The target was a PASTA domain-containing protein from an Acidobacteriota bacterium.

Target sequence: MRARVPVPDQQASIPTPSQTVSTSPSAVTSGTVVLDVEQGGIVVPSFSGKSVRSSIELAQSSGLDLEVVGSGVAQDQSPPAGARVVNGTRIKVRFGR

Starting minibinder sequence: SDIEELARELFEQMKRRMREEFDEEFREKISEQILDFYEDMREDIRQEPGEITEEEVREEFEGYWEYLSYQYRRWKEEKREEEEEEEEEES

Structure prediction before any mutation:
Amino acid sequence: MRARVPVPDQQASIPTPSQTVSTSPSAVTSGTVVLDVEQGGIVVPSFSGKSVRSSIELAQSSGLDLEVVGSGVAQDQSPPAGARVVNGTRIKVRFGR
Amino acid sequence: SDIEELARELFEQMKRRMREEFDEEFREKISEQILDFYEDMREDIRQEPGEITEEEVREEFEGYWEYLSYQYRRWKEEKREEEEEEEEEES
């Protein structure tokens, strides 16, 4: 039964990186993933369970603005993970225990 | 308790560092925010006596300081843009 946990790895990580290669400029030709042309935004990552420090790093690497409420570990966020937002969007993350 | 006293000392230390590193205007902007942070921590300490360690308190203050520094950098960039706009109008 425990060998049945392949789901976590494959659902989350793999293809997204290759699609996000799209941060390349529009110089690419085929209108591939390279631009924000497809979606015009940043996909909000999940902050749930992360410390304030980790959340800051994640927000910075994602081009988002973090607003911290409370202390502890992330419990909720708005916009939710998976939402599409513009660069610099403020993500409110509620921390708690 | 000793942990609650530690939290108070760290909070005072944080406020002193803010006076050294942050502009007064920014400090006033976030004053309510830092009080909320401190009150939440005190509440946690009171409700979980013996479960929250000195190390955990220090780590939370360090993380929060990184957050304040991040906010300050963003706020300072905003203020710099305003000053540049004003200088252009004077020119």

All structures and binding effects described here were predicted by computation rather than measured.

## Round 1

Mutating glycine 63 to aspartate, in the binder's third helix, made little difference to the calculation. Gly63 had only grazed the target's Val52, Arg53 and Ile56, whereas Asp63 packed against Val52. The added contact brought no clear predicted benefit, and the starting design was retained.

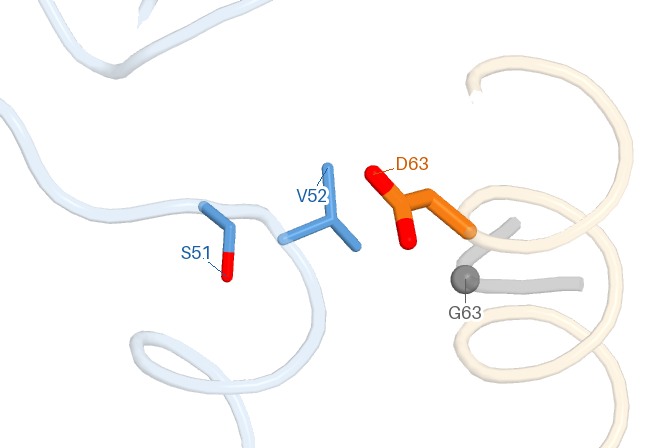
Glycine 63 to aspartate, with the old residue in gray, the new one in orange, and target Ser51 and Val52 in blue. Each close-up shows one of several predicted models, with close polar atoms joined by dashes; the text follows the consensus of the predictions, so the two can differ.

## Round 2

Glutamate 48 to tyrosine, in a binder loop, was combined with glycine 63 to aspartate, and the calculation favored the pair. Tyr48 packed against target Arg97, which Glu48 had scarcely reached. Asp63 again met target Val52 and now also formed a salt bridge with target Arg53.

Since Asp63 alone had been neutral, the gain probably depended on Tyr48, whose ring offers a broad surface for an arginine to lie against. Both mutations were carried forward.

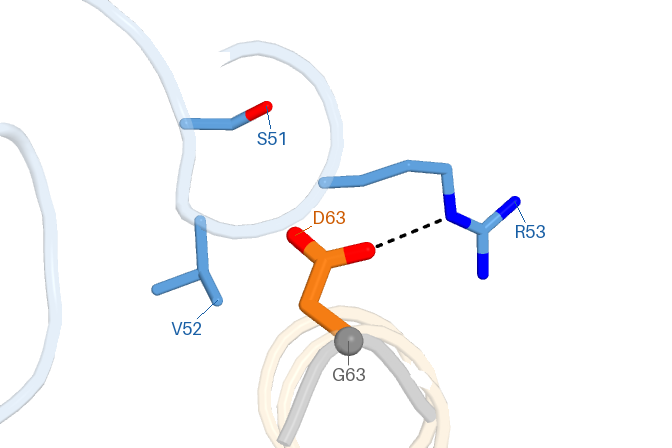
Glycine 63 to aspartate, beside target Ser51, Val52 and Arg53.

## Round 3

Tyrosine 70 to serine, in the third helix, was strongly disfavored relative to the best design so far. Tyr70 had packed against the target's Ile56 and Gln60 while hydrogen bonding to its Asp65 and the backbone of its Leu66. The variant could not be placed reliably and was dropped. Serine keeps a hydroxyl, but presumably lacked the reach and packing surface of the ring.

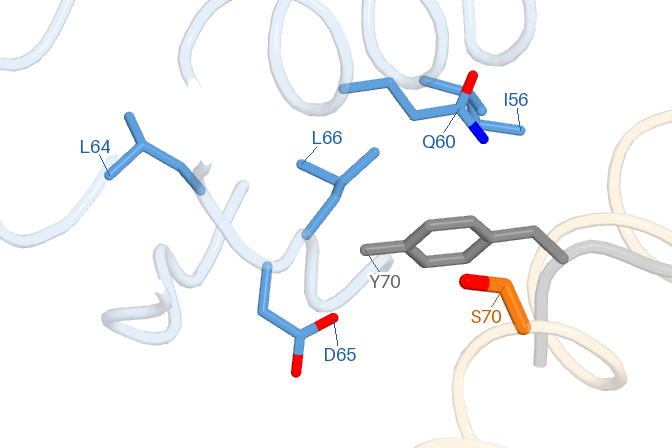
Tyrosine 70 to serine, with target Ile56, Gln60, Asp65 and Leu66.

## Round 4

Tyrosine 67 to arginine and arginine 73 to methionine, both in the third helix, were together heavily disfavored and were discarded. Tyr67 had rested on target Ile56 and Val68 and hydrogen bonded to the Val68 backbone, while Arg73 had only brushed target Gln60. No dependable binding geometry emerged. Replacing an aromatic ring with a charge against nonpolar residues was the likelier cause, although neither mutation was tested alone.

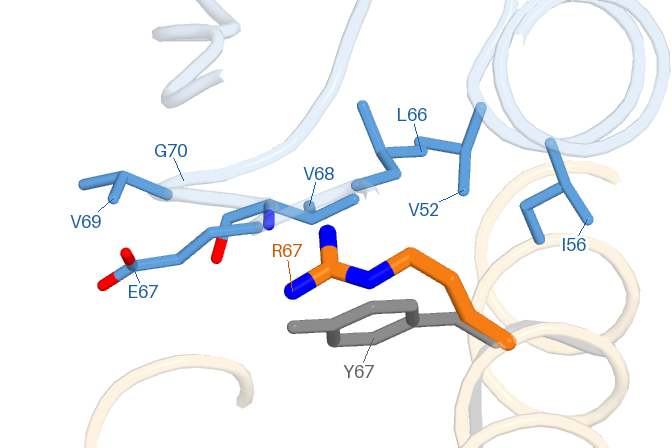
Tyrosine 67 to arginine, overlaid on the earlier design's pose, near target Val52, Ile56, Glu67 and Val68.

## Round 5

Changing aspartate 44 to arginine, in the second helix, was disfavored by the calculation. Asp44 had packed against target Arg97 and formed a salt bridge with it, and the variant's position on the target was uncertain. Reversing the charge may have turned an attraction into a repulsion. The mutation was not kept.

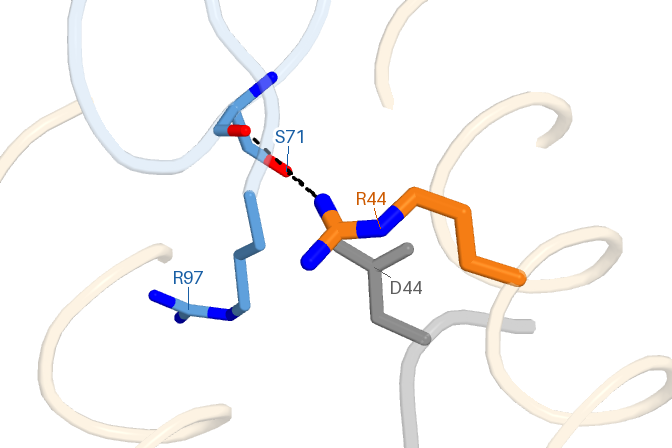
Aspartate 44 to arginine, near target Ser71 and Arg97.

## Round 6

Tyrosine 70 to arginine was disfavored and set aside. The model gave no trustworthy arrangement to compare with the tyrosine's contacts to target Ile56, Gln60, Asp65 and Leu66. Arginine is long and could in principle pair with Asp65, but length and charge apparently did not substitute for a rigid ring bearing a hydroxyl.

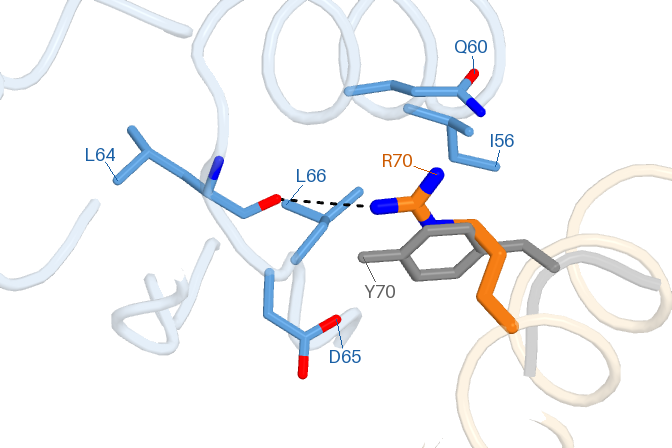
Tyrosine 70 to arginine, among target Ile56, Gln60, Asp65 and Leu66.

## Round 7

When glutamate 62 to leucine was paired with tyrosine 70 to threonine, the calculation strongly disfavored the result, and neither third-helix mutation was retained. Glu62 had made only marginal contact with target Arg53, whereas Tyr70 had supplied both packing and hydrogen bonds. The variant had no well-defined binding mode. The earlier replacements of Tyr70 suggested that its loss was enough to explain this, though Leu62 could have contributed.

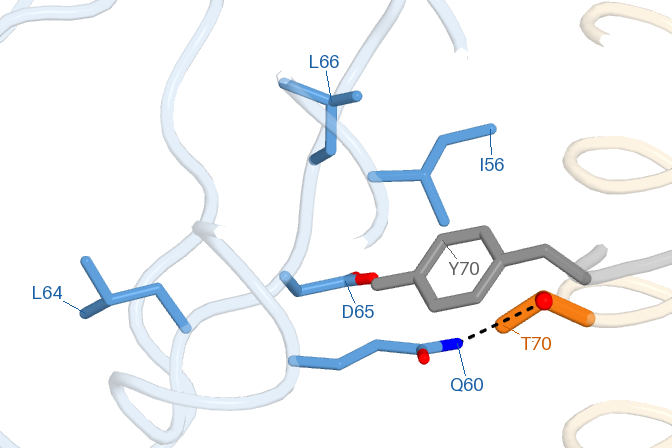
Tyrosine 70 to threonine, with target Ile56, Gln60, Asp65 and Leu66.

## Round 8

Glutamate 62 to serine was neither favored nor disfavored. Ser62 hydrogen bonded to target Arg53, which the glutamate had hardly touched. Elsewhere, binder Glu60 gained a hydrogen bond to target Ser71, and binder Tyr70 packed against target Leu66. These additions did not translate into a predicted advantage, so the best design so far was unchanged.

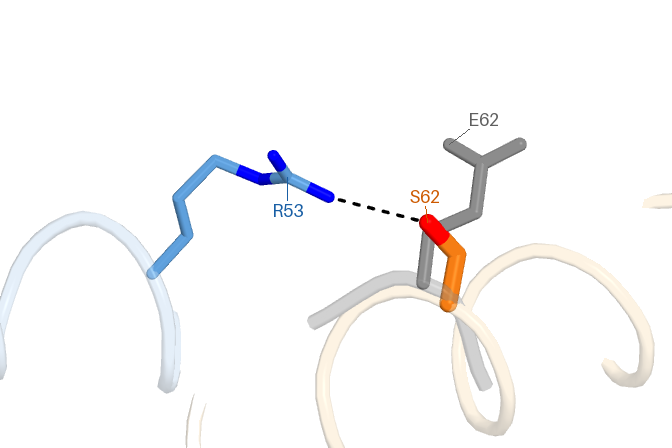
Glutamate 62 to serine, beside target Arg53.

## Round 9

Glutamate 60 to asparagine, in the third helix, was favored by the calculation and adopted. Glu60 had formed a salt bridge with target Arg97, while Asn60 instead packed against target Ser71. Binder Glu56 took up a salt bridge with Arg97, and binder Tyr70 gained packing on target Leu66. The shorter, neutral side chain may have suited the loop around Ser71 at little cost, since Arg97 still had an acidic partner.

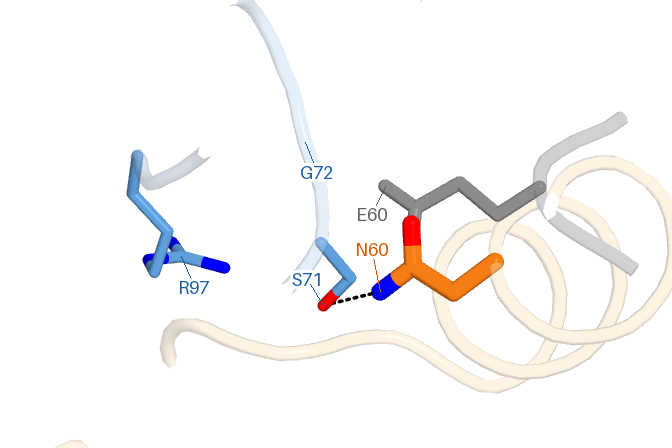
Glutamate 60 to asparagine, with target Ser71, Gly72 and Arg97.

## Round 10

Mutation of tyrosine 67 to methionine was disfavored by a wide margin, and the tyrosine stayed. In the best design so far, binder Tyr67 lay against target Glu67 and Val68 and hydrogen bonded to the Val68 backbone. The methionine variant could not be positioned with confidence. Hydrophobicity alone therefore seemed insufficient, as methionine has neither the flat ring nor the hydroxyl.

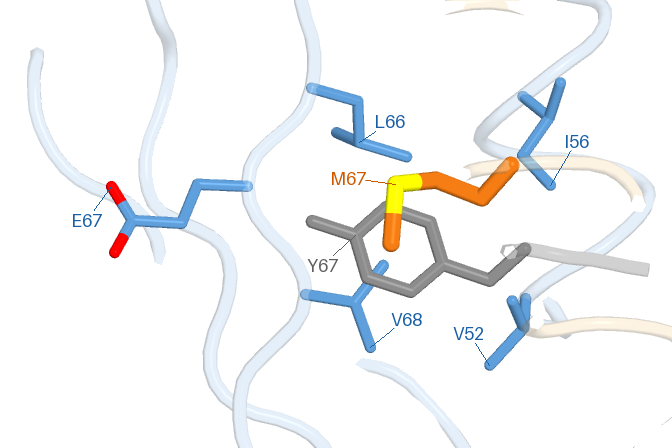
Tyrosine 67 to methionine, near target Val52, Ile56, Glu67 and Val68.

## Round 11

Glutamate 66 to tyrosine, in the third helix, was favored and gave a new best design so far. Glu66 had packed against target Arg53. Tyr66 preserved that contact, extended to target Ile56 and hydrogen bonded to target Glu57. The ring plausibly covered more of the target's helix, and a hydroxyl is a better partner for Glu57 than another carboxylate would be.

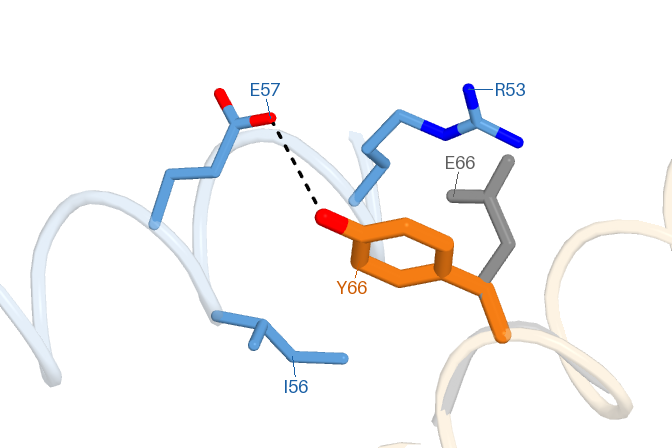
Glutamate 66 to tyrosine, with target Arg53, Ile56 and Glu57.

## Round 12

Isoleucine 30 to methionine and aspartate 44 to asparagine were made together in the second helix, and the calculation favored the combination. Neither position held a steady target contact before or after, as Asp44 had by now lost its link to target Arg97. Elsewhere, binder Asp63 regained its salt bridge with target Arg53, and binder Gln71 gained a hydrogen bond to the target's Leu66 backbone. The effect appeared indirect and could not be assigned to either mutation. Both were kept.

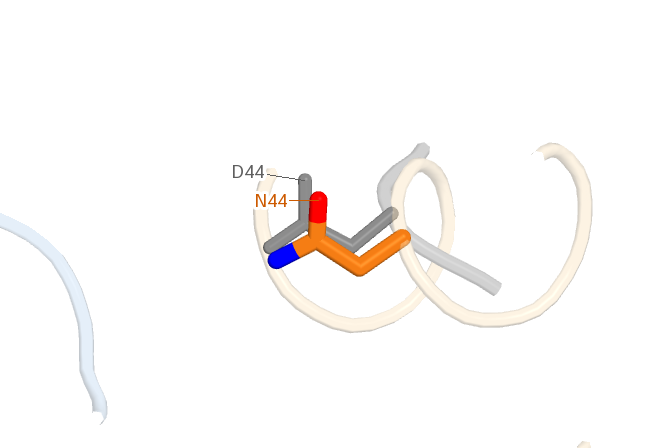
Aspartate 44 to asparagine, with no target residue close enough to be drawn.

## Round 13

The combination of asparagine 60 to arginine and tyrosine 70 to phenylalanine was strongly disfavored and was not pursued. Arg60 maintained the packing on target Ser71 and added a hydrogen bond to it. Phe70 still rested on target Ile56 and Gln60, but the hydrogen bonds to target Asp65 and the Leu66 backbone were gone.

The missing hydroxyl was a plausible cause, consistent with the other replacements of Tyr70. However, Arg60 also introduced a positive charge at a position that had once contacted target Arg97, and the effects were not separated.

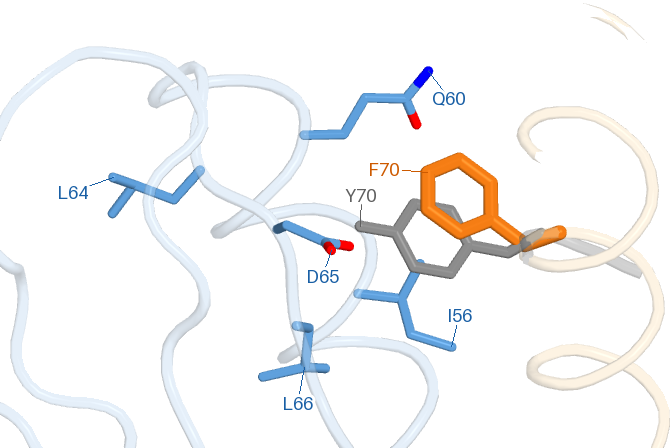
Tyrosine 70 to phenylalanine, among target Ile56, Gln60, Asp65 and Leu66.

## Round 14

Glutamate 51 to leucine, in a binder loop, together with tyrosine 66 to leucine, was disfavored. Glu51 had formed a salt bridge with target Arg97, which Leu51 merely skimmed. Leu66 kept the tyrosine's packing on target Arg53 but not on Ile56. Binder Asn60 also lost its packing on target Ser71, and binder Tyr70 its hydrogen bond to target Asp65. Either mutation could have been responsible, and neither was carried forward.

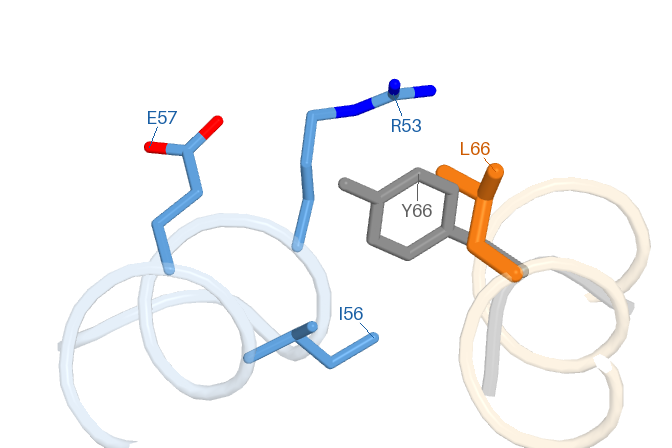
Tyrosine 66 to leucine, beside target Arg53, Ile56 and Glu57.

## Round 15

Aspartate 40 to serine, in the second helix, was disfavored by the calculation and dropped. Asp40 had lightly touched target Gly70 and Ser71. Ser40 packed against Gly70 and hydrogen bonded to the side chain and backbone of Ser71, which also gained hydrogen bonds from binder Asn44 and the binder's Met41 backbone.

Meanwhile, binder Asn60 lost its packing on Ser71, and binder Tyr70 lost both its packing on target Ile56 and its bond to the target's Leu66 backbone. Closer engagement of the target's loop seemed to come at the expense of more valuable contacts along the third helix.

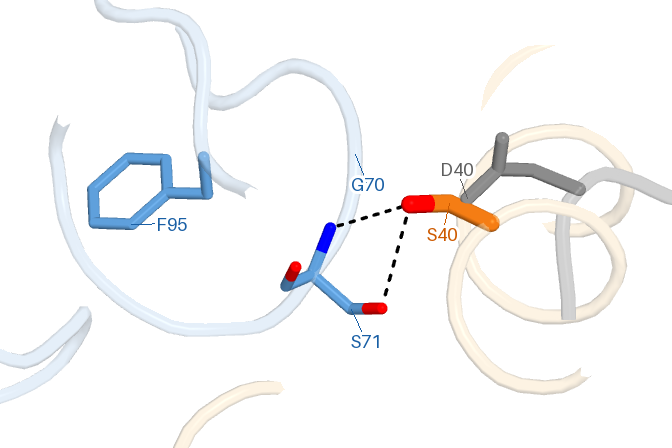
Aspartate 40 to serine, with target Gly70, Ser71 and Phe95.

## Round 16

Glutamate 43 to arginine, in the second helix, and glycine 50 to aspartate, in the following loop, were jointly favored and both adopted. Neither the old nor the new residues made lasting contact with the target, so the contacts did not explain the result.

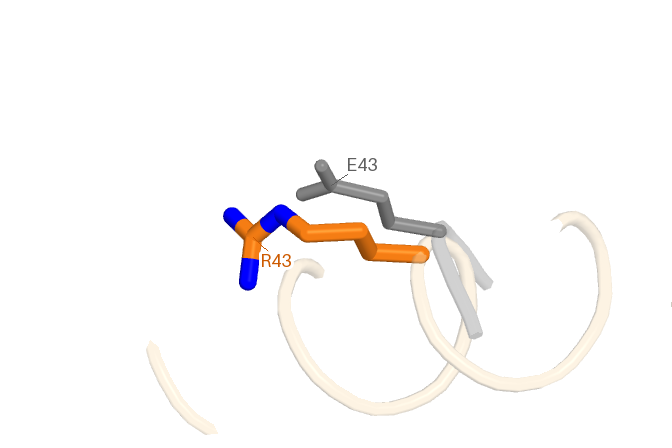
Glutamate 43 to arginine, with no target residue near enough to show.

## Round 17

With glutamate 56 to tyrosine, in the third helix, the design was sharply disfavored. The salt bridge from Glu56 to target Arg97 gave way to glancing contacts with target Ser71, Gly72 and Arg97. Binder Glu51 gained packing on Arg97 and binder Asn60 hydrogen bonded to the Gly72 backbone, but these evidently did not compensate. The position appeared to need charge more than aromatic bulk, and Glu56 was retained.

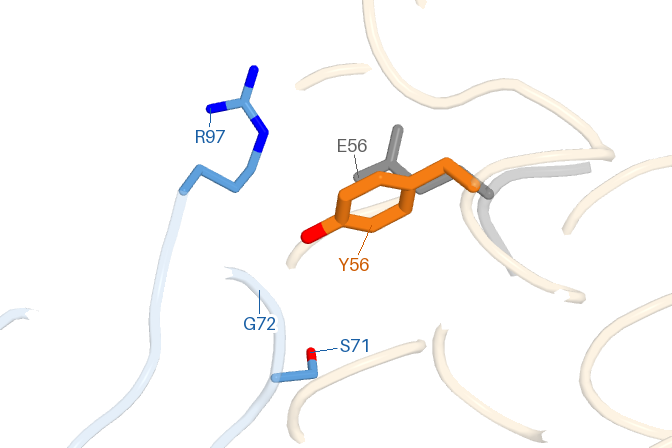
Glutamate 56 to tyrosine, near target Ser71, Gly72 and Arg97.

## Round 18

Glutamate 84 to glycine left the prediction essentially unchanged and was not adopted. The position lay toward the end of the third helix, where neither residue had a persistent target contact. Glycine tends to destabilize helices, but no clear cost appeared here.

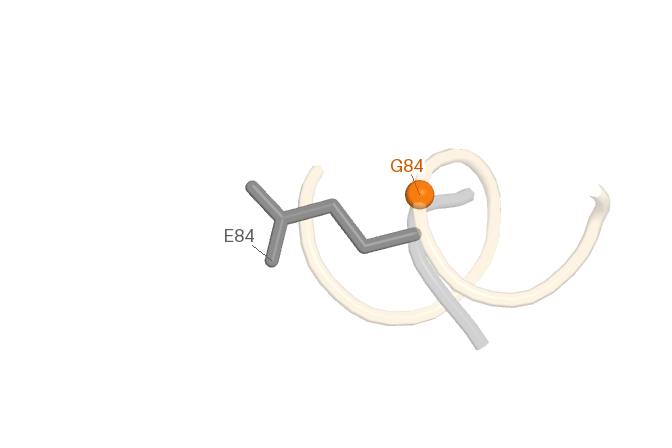
Glutamate 84 to glycine, with no target residue within drawing distance.

## Round 19

Glutamine 71 to glutamate, in the third helix, was disfavored and discarded. Gln71 had hydrogen bonded to target Asp65 and the Leu66 backbone. Glu71 formed a salt bridge with target Arg90 but placed its negative charge close to Asp65, and binder Asp63 lost its salt bridge with target Arg53. Repulsion and the loss of the amide's hydrogen bond donor probably outweighed the new pairing.

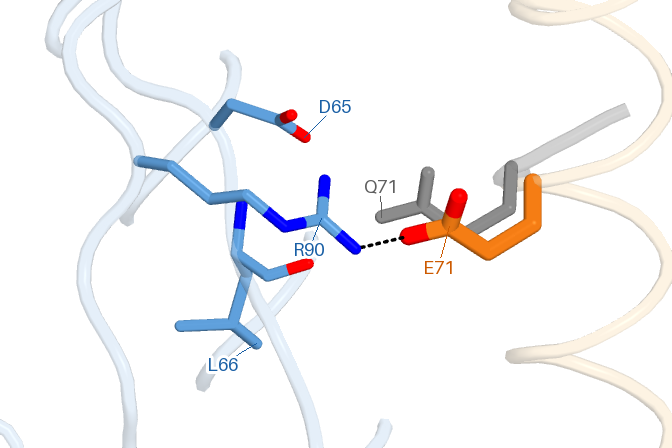
Glutamine 71 to glutamate, with target Asp65, Leu66 and Arg90.

## Final design and target preferences

The best design overall came from round 16: SDIEELARELFEQMKRRMREEFDEEFREKMSEQILDFYEDMRRNIRQYPDEITEEEVRENFEDYWYYLSYQYRRWKEEKREEEEEEEEEES

The calculation strongly favored it over the starting design, and its interface was predicted with confidence. Its new residues were Met30, Arg43, Asn44, Tyr48, Asp50, Asn60, Asp63 and Tyr66.

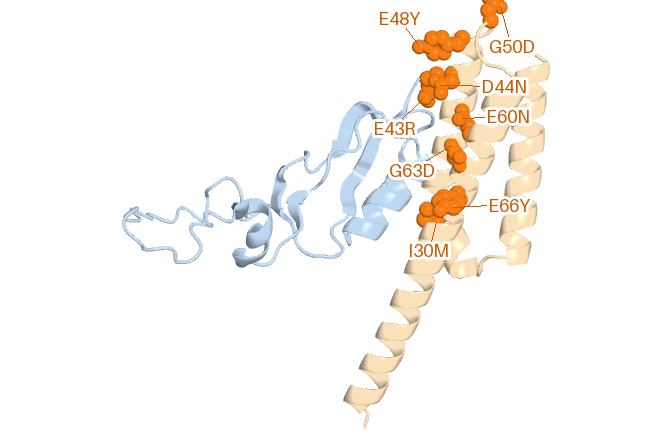
The final complex, with the target in pale blue, the binder in pale orange and the side chains that differ from the start as orange spheres.

The predictions favored a binder helix presenting tyrosines at positions 66, 67 and 70 around target Ile56. Tyr67 and Tyr70 combined ring packing with hydrogen bonds to the target's strand backbone, at Val68 and Leu66 respectively, and every variant replacing either was disfavored. Next to them, a neutral amide was preferred to an acid at binder position 71, facing target Asp65. Binder Arg74 and Asp63 formed flanking salt bridges with target Asp65 and Arg53, though neither was shown to help on its own.

Around target Arg97, the favored designs offered packing from Tyr48, joined in the final model by Ile52, and acidic side chains at position 56 and, less certainly, 51. A small neutral amide was preferred at binder position 60, against target Ser71. The predictions argued against arginine at binder position 44 near Arg97, against negative charge beside Asp65, and against gaining hydrogen bonds to the target's loop at the cost of the binder's Tyr70 contacts.